The starting design is a 94-residue helical minibinder with an acidic N-terminal tail. Its target is restriction endonuclease subunit S from Pseudomonadota, possibly a single domain of that protein. Every structure and binding outcome here comes from computation, and none has been measured.

Target sequence: MEVKPGYKQTEVGVIPEEWEVSSVGREYEIKLGKMLDAEKNAGVPKPYLGNRAVQWDRIDINDLPTVPMSRSDLDRFRLQKGDLLVCEGGEVGRATIWEAPLEECYYQKALHRLRPLHGFNSQLMAAFLRRWSDCGLLANYVTQTSIAHLPREKFMEVPMPVPPPPEQRAIATALSAASGCRKLH

Starting binder: DEDEDEDEDEEAFDLVEMIIDLFMLMIELNGLKGSNNPKDQKQFKKLLKKAKKLMKKVVKMSKKSGKAKEVKPVFKIFNKRLKKAEKAEKKMNQ

In silico complex, binder last:
């Protein structure tokens, strides 16, 4: 078996020499939101996000709809500051970070919620998703029916670079500074 | 006339995208480093030239946007990676 560049043969298999390539499922816990079911909608009305609320670099929180949330729903679907929200359908991969502009908010099944398992920087991940979407690099992971979808199981398989932690921090700092420039309107 | 979105994107969004593009080039260079395949060696040299050019643009744009201080740590990291890649290229030529 020929070892690809940047990889090495070990007694447990071929691995990246510097551990710079991983997968989305390895770096993030990915969970879909609440399936809206009119027959089972019980509990306290709570605001929630759908696809259309999640835009590149912003979340539209004006006039959010509500849905009754059971006690279990409140535990399962509550957004936390720093959560990365990614559209599952429509404009596949459209993503931004939940900055907690509301004390309490939830999300529906049309969105993947990504939380880092190993501290990967979500601002960097959002930038990767934007570039991958713009460049058509997600096409092999999309299921096409009447509209394009990125199923959770396929999303988990998407390869992603993972630089050493000091580099992640330096890149994240630079991206935060550069993001201020992106709001020149 | 707002049909100049390309130019605005180049000034405002270019720094973010340039940093990401440069990082992705560094990953590609690392994956090609040390290959004995002539096709990979040719690609490595091409990408290294592209990365050096992009690095200069990142530095220029960070100064233009007033963000040079914030970008400096990532610049140091990228420069270290470029120096390693240059060393690897030199070995290919020997």
């Amino acid at each position: 078996m020929e070892v690809k560049p940047g990889y090495k043969q070990t007694e447990v298999g071929v691995i990246p020499e510097e551990w710079e390539v991983s997968s989305v499922g390895r770096e993030y816990e990915i969970k879909l939101g609440k399936m809206l079911d009119a027959e089972k909608n019980a509990g306290v009305p709570k605001p929630y996000l759908g696809n259309r609320a999640v835009q590149w670099d912003r979340i539209d929180i004006n006039d959010l709809p509500t849905v009754p949330m059971s006690r279990s729903d409140l535990d399962r679907f509550r957004l936390q500051k720093g959560d990365l929200l990614v559209c599952e359908g429509g404009e596949v991969g459209r993503a931004t970070i939940w900055e907690a502009p509301l004390e309490e908010c939830y999300y529906q099944k049309a969105l993947h919620r990504l939380r880092p398992l190993h501290g990967f920087n979500s601002q960097l991940m959002a930038a990767f998703l934007r570039r991958w979407s713009d460049c058509g690099l997600l096409a092999n992971y999309v299921t096409q029916t009447s509209i394009a979808h990125l199923p959770r199981e396929k999303f988990m398989e998407v390869p992603m670079p993972v630089p050493p932690p000091p580099e992640q921090r330096a890149i994240a700092t630079a991206l935060s500074a550069a993001s201020g420039c992106r709001k020149l309107h | 006339d707002e049909d100049e979105d390309e130019d605005e994107d180049e000034e405002a969004f270019d720094l973010v995208e340039m940093i990401i593009d440069l990082f992705m080039l560094m990953i590609e260079l690392n994956g090609l480093k040390g290959s004995n395949n002539p096709k990979d060696q040719k690609q490595f040299k091409k990408l290294l030239k592209k990365a050096k050019k992009l690095m200069k643009k990142v530095v220029k744009m960070s100064k233009k946007s007033g963000k040079a201080k914030e970008v400096k740590p990532v610049f140091k990291i990228f420069n270290k990676r470029l120096k390693k890649a240059e060393k690897a290229e030199k070995k290919m030529n020997q």

The binder presents helices 1 and 3 to the target. From helix 1, L15, V16, I19, I20, F23, M24 and I27 cover a mostly nonpolar target surface that includes A127, F128, P161, I171, L175 and A178. Helix 3 lies along the target helix running from E167 to C181. Salt bridges join binder D21 to target R131 and binder R81 to target E167. Each step makes substitutions in the baseline, the best binder so far, and is judged against it.

Step 1 is S65→M, which probably leaves the binder holding the target about as tightly. Serine at this helix 2 position touches target C181, and so does methionine. The longer side chain finds no new partner, and the baseline keeps S65.

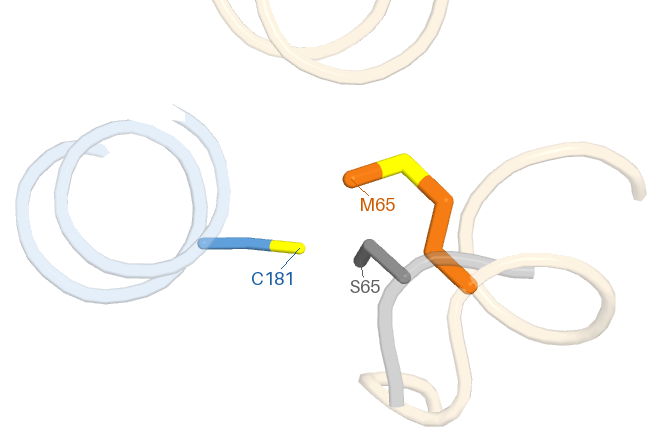
S65→M beside target C181, with the old side chain in gray, the new one in orange and the target in blue. Dashes in these pictures mark polar contacts in a single prediction; the text goes by what most predictions agree on, which may be fewer bonds.

Step 2, V74→S, gives a loss in predicted affinity. In helix 3, V74 rests against target A170, I171 and A174, whereas the serine variant cannot be placed reliably on the target. A small hydroxyl side chain is presumably a poor cover for this nonpolar patch. V74 stays.

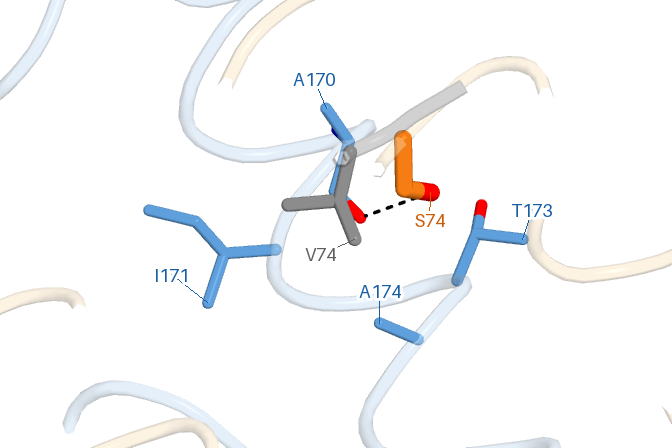
V74→S with target A170, I171, T173 and A174.

In step 3, G34→S is predicted to improve binding greatly. Neither residue at this loop position holds a lasting contact with the target. The differences appear elsewhere: binder F13 now lies against target C181 and K183 and forms a backbone-to-backbone hydrogen bond with K183, while binder I19 leaves target A174. Serine is less flexible than glycine and may restrain the loop, but the local contacts do not explain the gain. S34 enters the baseline.

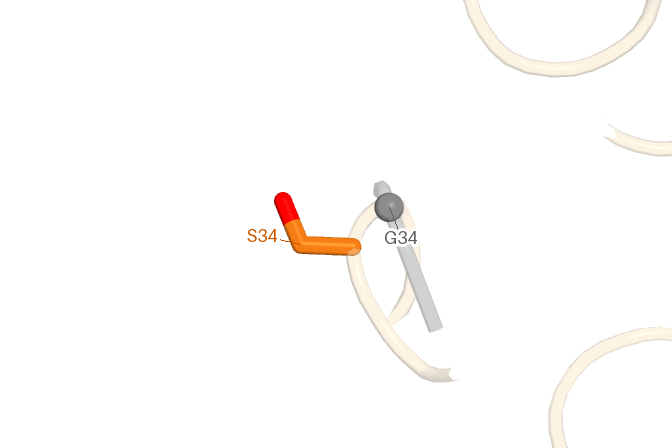
G34→S, with no target residue near enough to draw.

Step 4 tries I20→T, and with it the binder is expected to hold the target much more loosely. I20 reaches from helix 1 to target A127, F128, R131 and L175. With threonine, no dependable bound arrangement emerges. Both residues are β-branched, so the likely problem is threonine's shorter reach and its hydroxyl in a largely hydrophobic site.

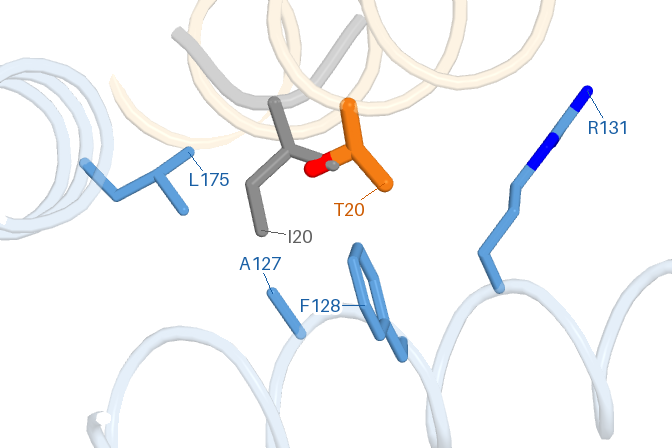
I20→T among target A127, F128, R131 and L175.

With D9→T in step 5, the modelled binder appears to bind far less tightly. D9, in the tail, only grazes target K183, and threonine has no persistent partner. Binder F13 loses its contacts with target C181 and K183, including the backbone hydrogen bond, although binder K67 gains target A177. The tail may help to position F13.

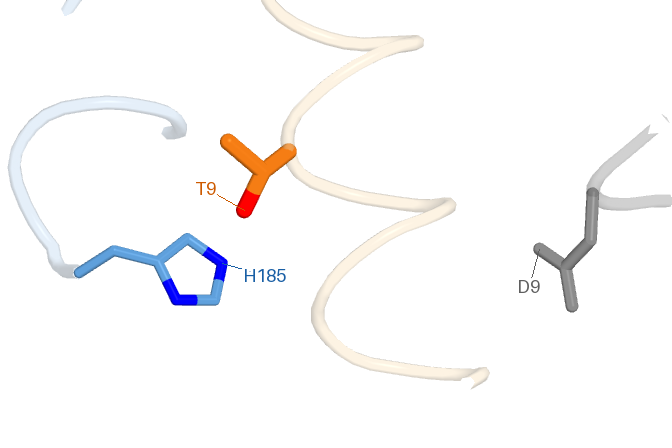
D9→T near target H185, with the old binder overlaid on the new pose.

Step 6 tests F23→Y against the target, with a computed loss in affinity. F23 in helix 1 sits among target F128, P161, P163 and I171. Tyrosine keeps I171 but otherwise meets target W19 and L124, and the binder moves, rearranging the contacts of its I20 and M24. The added hydroxyl plausibly fits badly in the nonpolar pocket that the plain ring occupies.

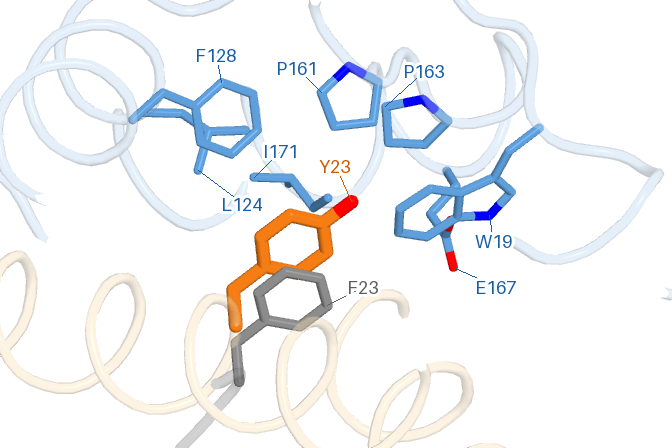
F23→Y with target W19, L124, F128, P161, P163 and I171.

Step 7 combines E8→D + E17→D + D21→E, and is predicted to leave the binder much less tightly bound. In the tail, position 8 loses a marginal touch on target K183. In helix 1, position 17 trades its salt bridge with target R131 for one with R182 and remains near the like-charged target D134. E21 preserves the bridge that D21 makes to R131, while binder F13 comes away from target C181 and K183. All charges are conserved, which suggests that side-chain length matters, but no single substitution can be blamed.

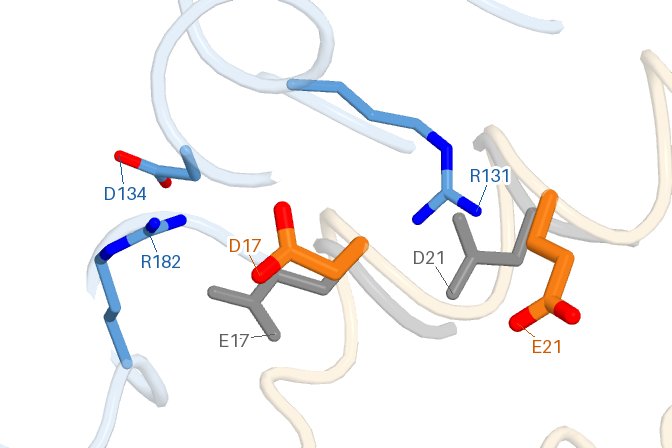
E17→D + D21→E with target R131, D134 and R182.

Step 8, D9→E, brings a large loss in predicted affinity. Glutamate gives up the faint contact with target K183, and binder K67 again picks up target A177. Such small differences do not account for the result. Since threonine and glutamate both fare badly, negative charge alone seems insufficient at position 9.

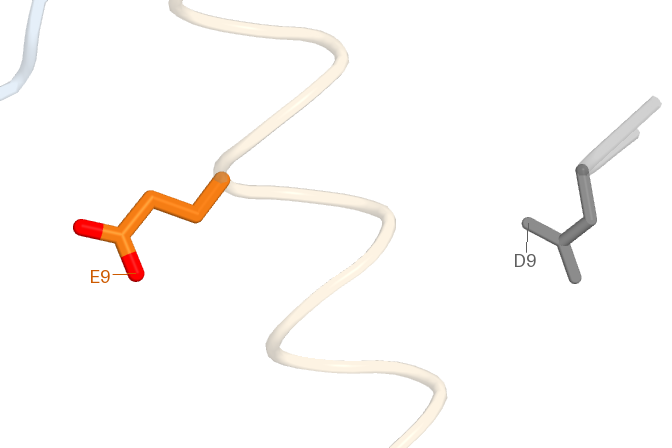
D9→E, with the old binder overlaid on the new pose and no target residue close enough to show.

In step 9, A12→S + F13→K + D14→N weakens modelled binding. In the baseline, this loop holds the target's C-terminal end: A12 touches H185, F13 lies along C181, R182 and K183, and D14 forms a salt bridge with R182. Afterwards S12 merely brushes K183, K13 and N14 have no stable partners, and the binder settles differently. A more positive loop probably suits this basic stretch of the target poorly, though the individual effects cannot be separated.

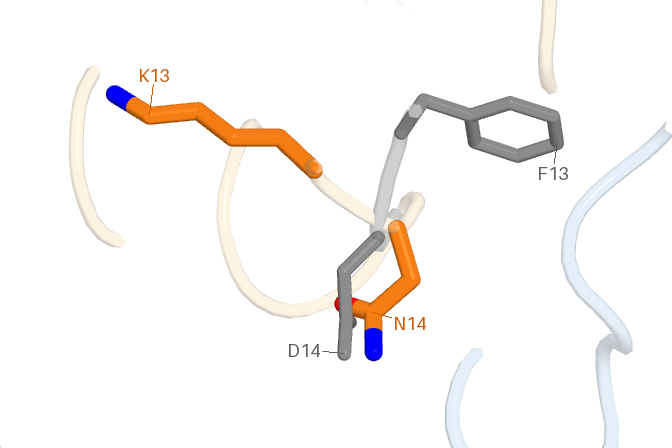
F13→K + D14→N, with the old binder overlaid on the new pose and no target residue within drawing range.

Once L15→I is made in step 10, the binder is predicted to bind far more loosely. L15, early in helix 1, contacts target A178 and C181 and shares a backbone hydrogen bond with C181. The isoleucine variant has no trustworthy placement. The two residues are isomers, so shape is the likely cause: a branch closer to the backbone may crowd this close approach.

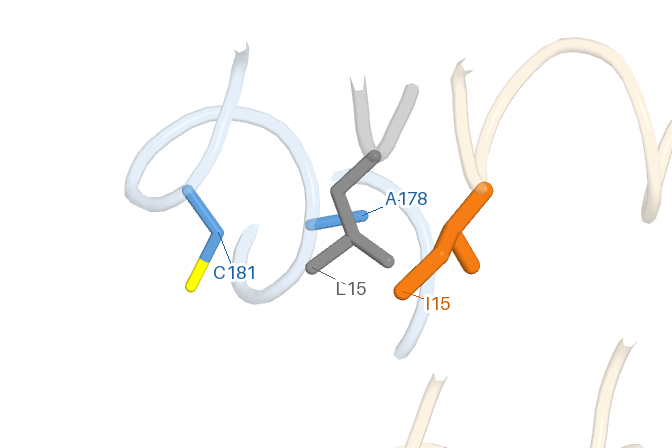
L15→I beside target A178 and C181.

With L25→V in step 11, predicted binding looks much weaker. Neither side chain at this helix 1 position engages the target consistently. Even so, binder F13 loses target C181, R182 and the hydrogen bond to K183, while binder V16 gains target S179. Valine is smaller and less favorable in a helix, so it may disturb the binder's own structure.

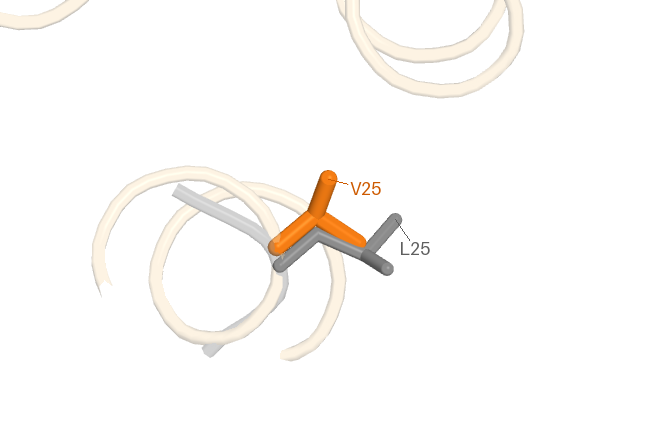
L25→V, with no target residue near enough to draw.

Step 12 tests F13→Y, and the computed result is a large loss in affinity. Tyrosine retains none of phenylalanine's contacts with target C181, R182 and K183. Nearby, binder L15 also loses its packing and backbone hydrogen bond with C181. An added hydroxyl appears enough to unseat this part of the loop.

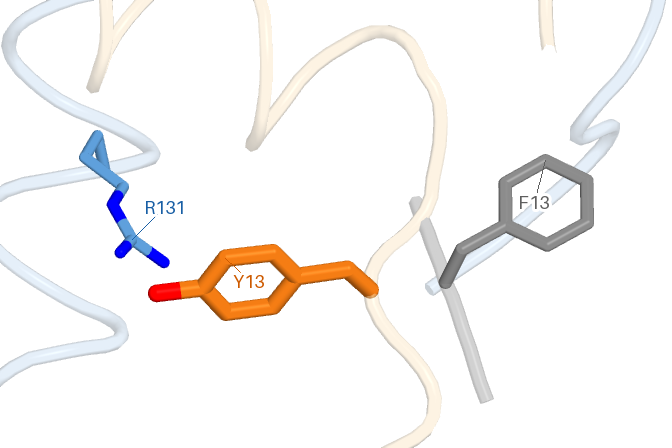
F13→Y with target R131, the old binder overlaid on the new pose.

Step 13, E17→W, is expected to leave the binder far less tightly bound. E17 lies against target R131 and forms a salt bridge with it, despite the nearby negative charge of target D134. With tryptophan, no convincing complex is found. Any relief from repulsion is presumably outweighed by losing the bridge and placing a bulky ring among charged residues.

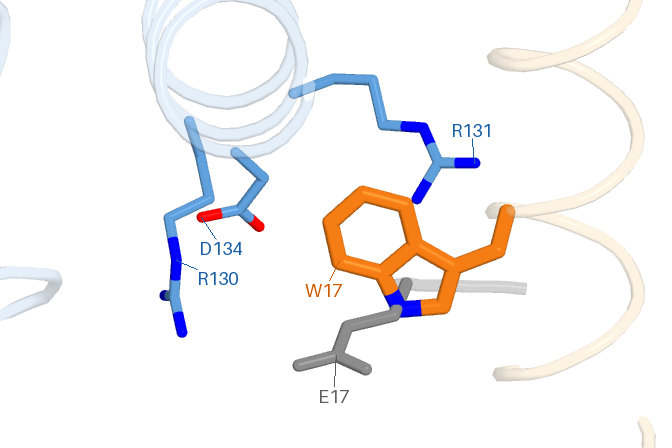
E17→W with target R130, R131 and D134.

Step 14, F13→D, produces a steep drop in predicted affinity. Aspartate makes a salt bridge with target R182 but gives up C181 and K183. The binder repositions, and its L15 and S65 also leave C181. The new charge pair apparently cannot replace the ring's packing and the backbone hydrogen bonds that accompany it.

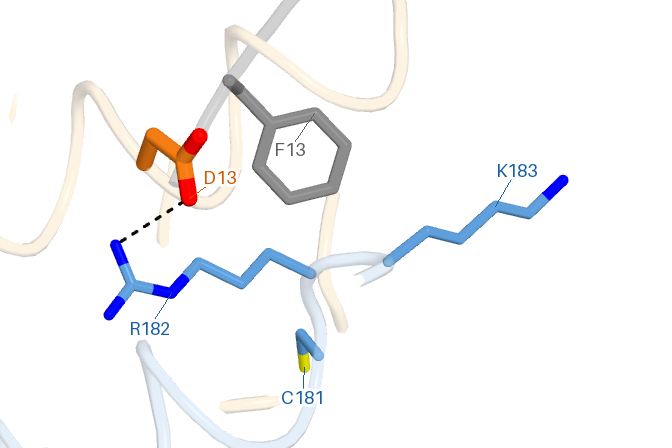
F13→D with target C181, R182 and K183.

In step 15, D9→E + F13→K + M24→L greatly weakens computed binding. E9 and K13 have no settled contact with the target. In helix 1, M24 rests on target P161, whereas leucine only skims P161 and R131. The binder moves, losing the bridge from its D14 to target R182 and the hydrogen bond from its L15 to target C181. D9→E is already harmful alone, so this says little about leucine at 24.

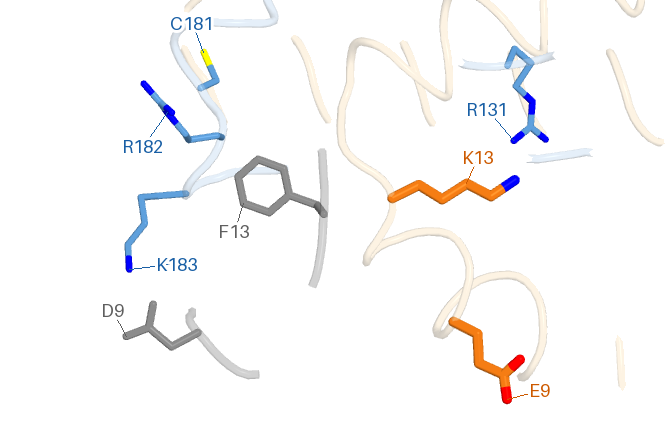
F13→K + D9→E with target R131, C181, R182 and K183.

Once M24→F is made in step 16, the binder is predicted to hold the target more tightly. Position 24 exchanges target P161 for F128 and R131, where a ring can plausibly lie against both an aromatic neighbor and the long arginine side chain. The binder reseats, bringing its V16 to target S179, its I19 to A174 and its F23 to W19. Binder F13 loses target C181 and the hydrogen bond to K183, so those contacts are dispensable in this arrangement. F24 joins S34 in the baseline.

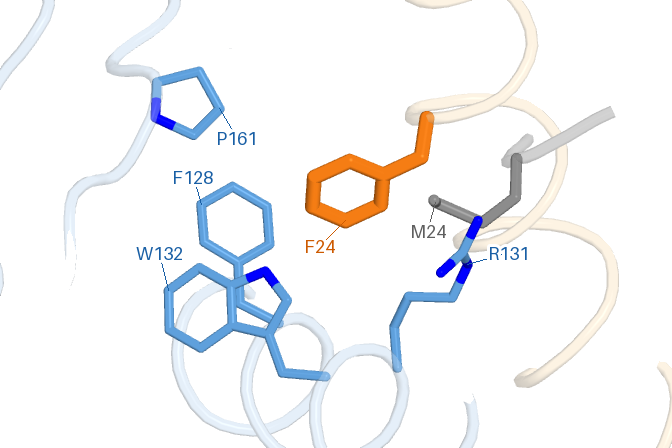
M24→F with target F128, R131, W132 and P161.

With I27→M + N30→D + K33→V in step 17, the modelled binder appears to bind more tightly. All three lie in the later part of helix 1. I27 touches target G13, I15 and W19, while flexible methionine keeps W19 and reaches F128 and P161. N30 contacts target Y7 and V14 and hydrogen-bonds to the V14 backbone, whereas aspartate lies against Y7 and P16. At 33, valine keeps target K4 and replaces lysine's hydrogen bond to Y7 with nonpolar contact. Binder F23 and F24 both gain target L124, and binder I20 exchanges target F128 and R131 for L175. A better hydrophobic fit is a reasonable explanation, but the credit belongs to the group, which is carried forward whole.

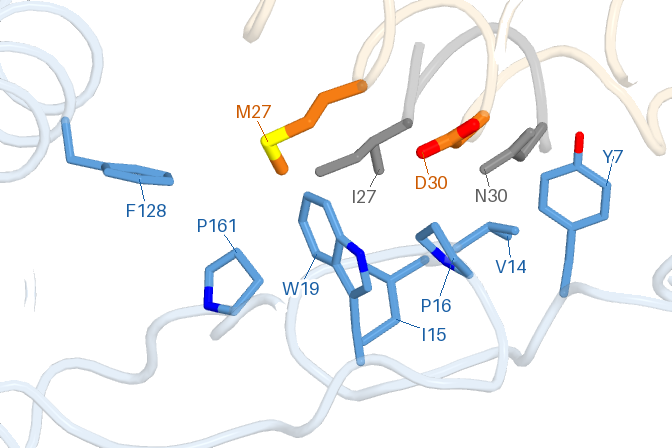
I27→M + N30→D with target Y7, V14, I15, P16, W19, F128 and P161.

The best design overall carries M24→F + I27→M + N30→D + K33→V + G34→S. It is predicted to bind far better than the starting design, and its interface is modelled with confidence.

Final binder: DEDEDEDEDEEAFDLVEMIIDLFFLMMELDGLVSSNNPKDQKQFKKLLKKAKKLMKKVVKMSKKSGKAKEVKPVFKIFNKRLKKAEKAEKKMNQ

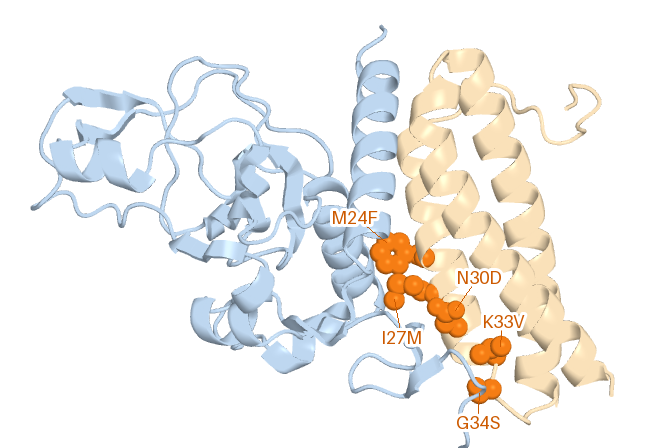
The final complex, with the target in pale blue, the binder in pale orange and side chains that differ from the start as orange spheres.

For this target, the predictions favor a hydrophobic face on binder helix 1, laid across target W19, L124, A127, F128, P161 and the helical stretch from I171 to A178. On the binder, that means leucine at 15, isoleucine at 20 and phenylalanine at both 23 and 24, with V16 and I19 alongside and nonpolar V74 contributing from helix 3. M27, D30 and V33 are favored as a set, with the latter two against the target's N-terminal region around Y7. Serine is preferred to glycine at 34, and in the final complex it touches target V3 and hydrogen-bonds to the K4 backbone.

Around that face, the predictions favor keeping the binder's acidic residues, including D9, E17 and D14, which pairs with target R182. They also favor keeping F13 and L25, although neither is part of the final interface and both are tested only before the binder reseats. The changes to avoid are polar side chains at 20 and 74, tyrosine at 13 or 23, a charge at 13, tryptophan at 17, and β-branched replacements for the leucines at 15 and 25.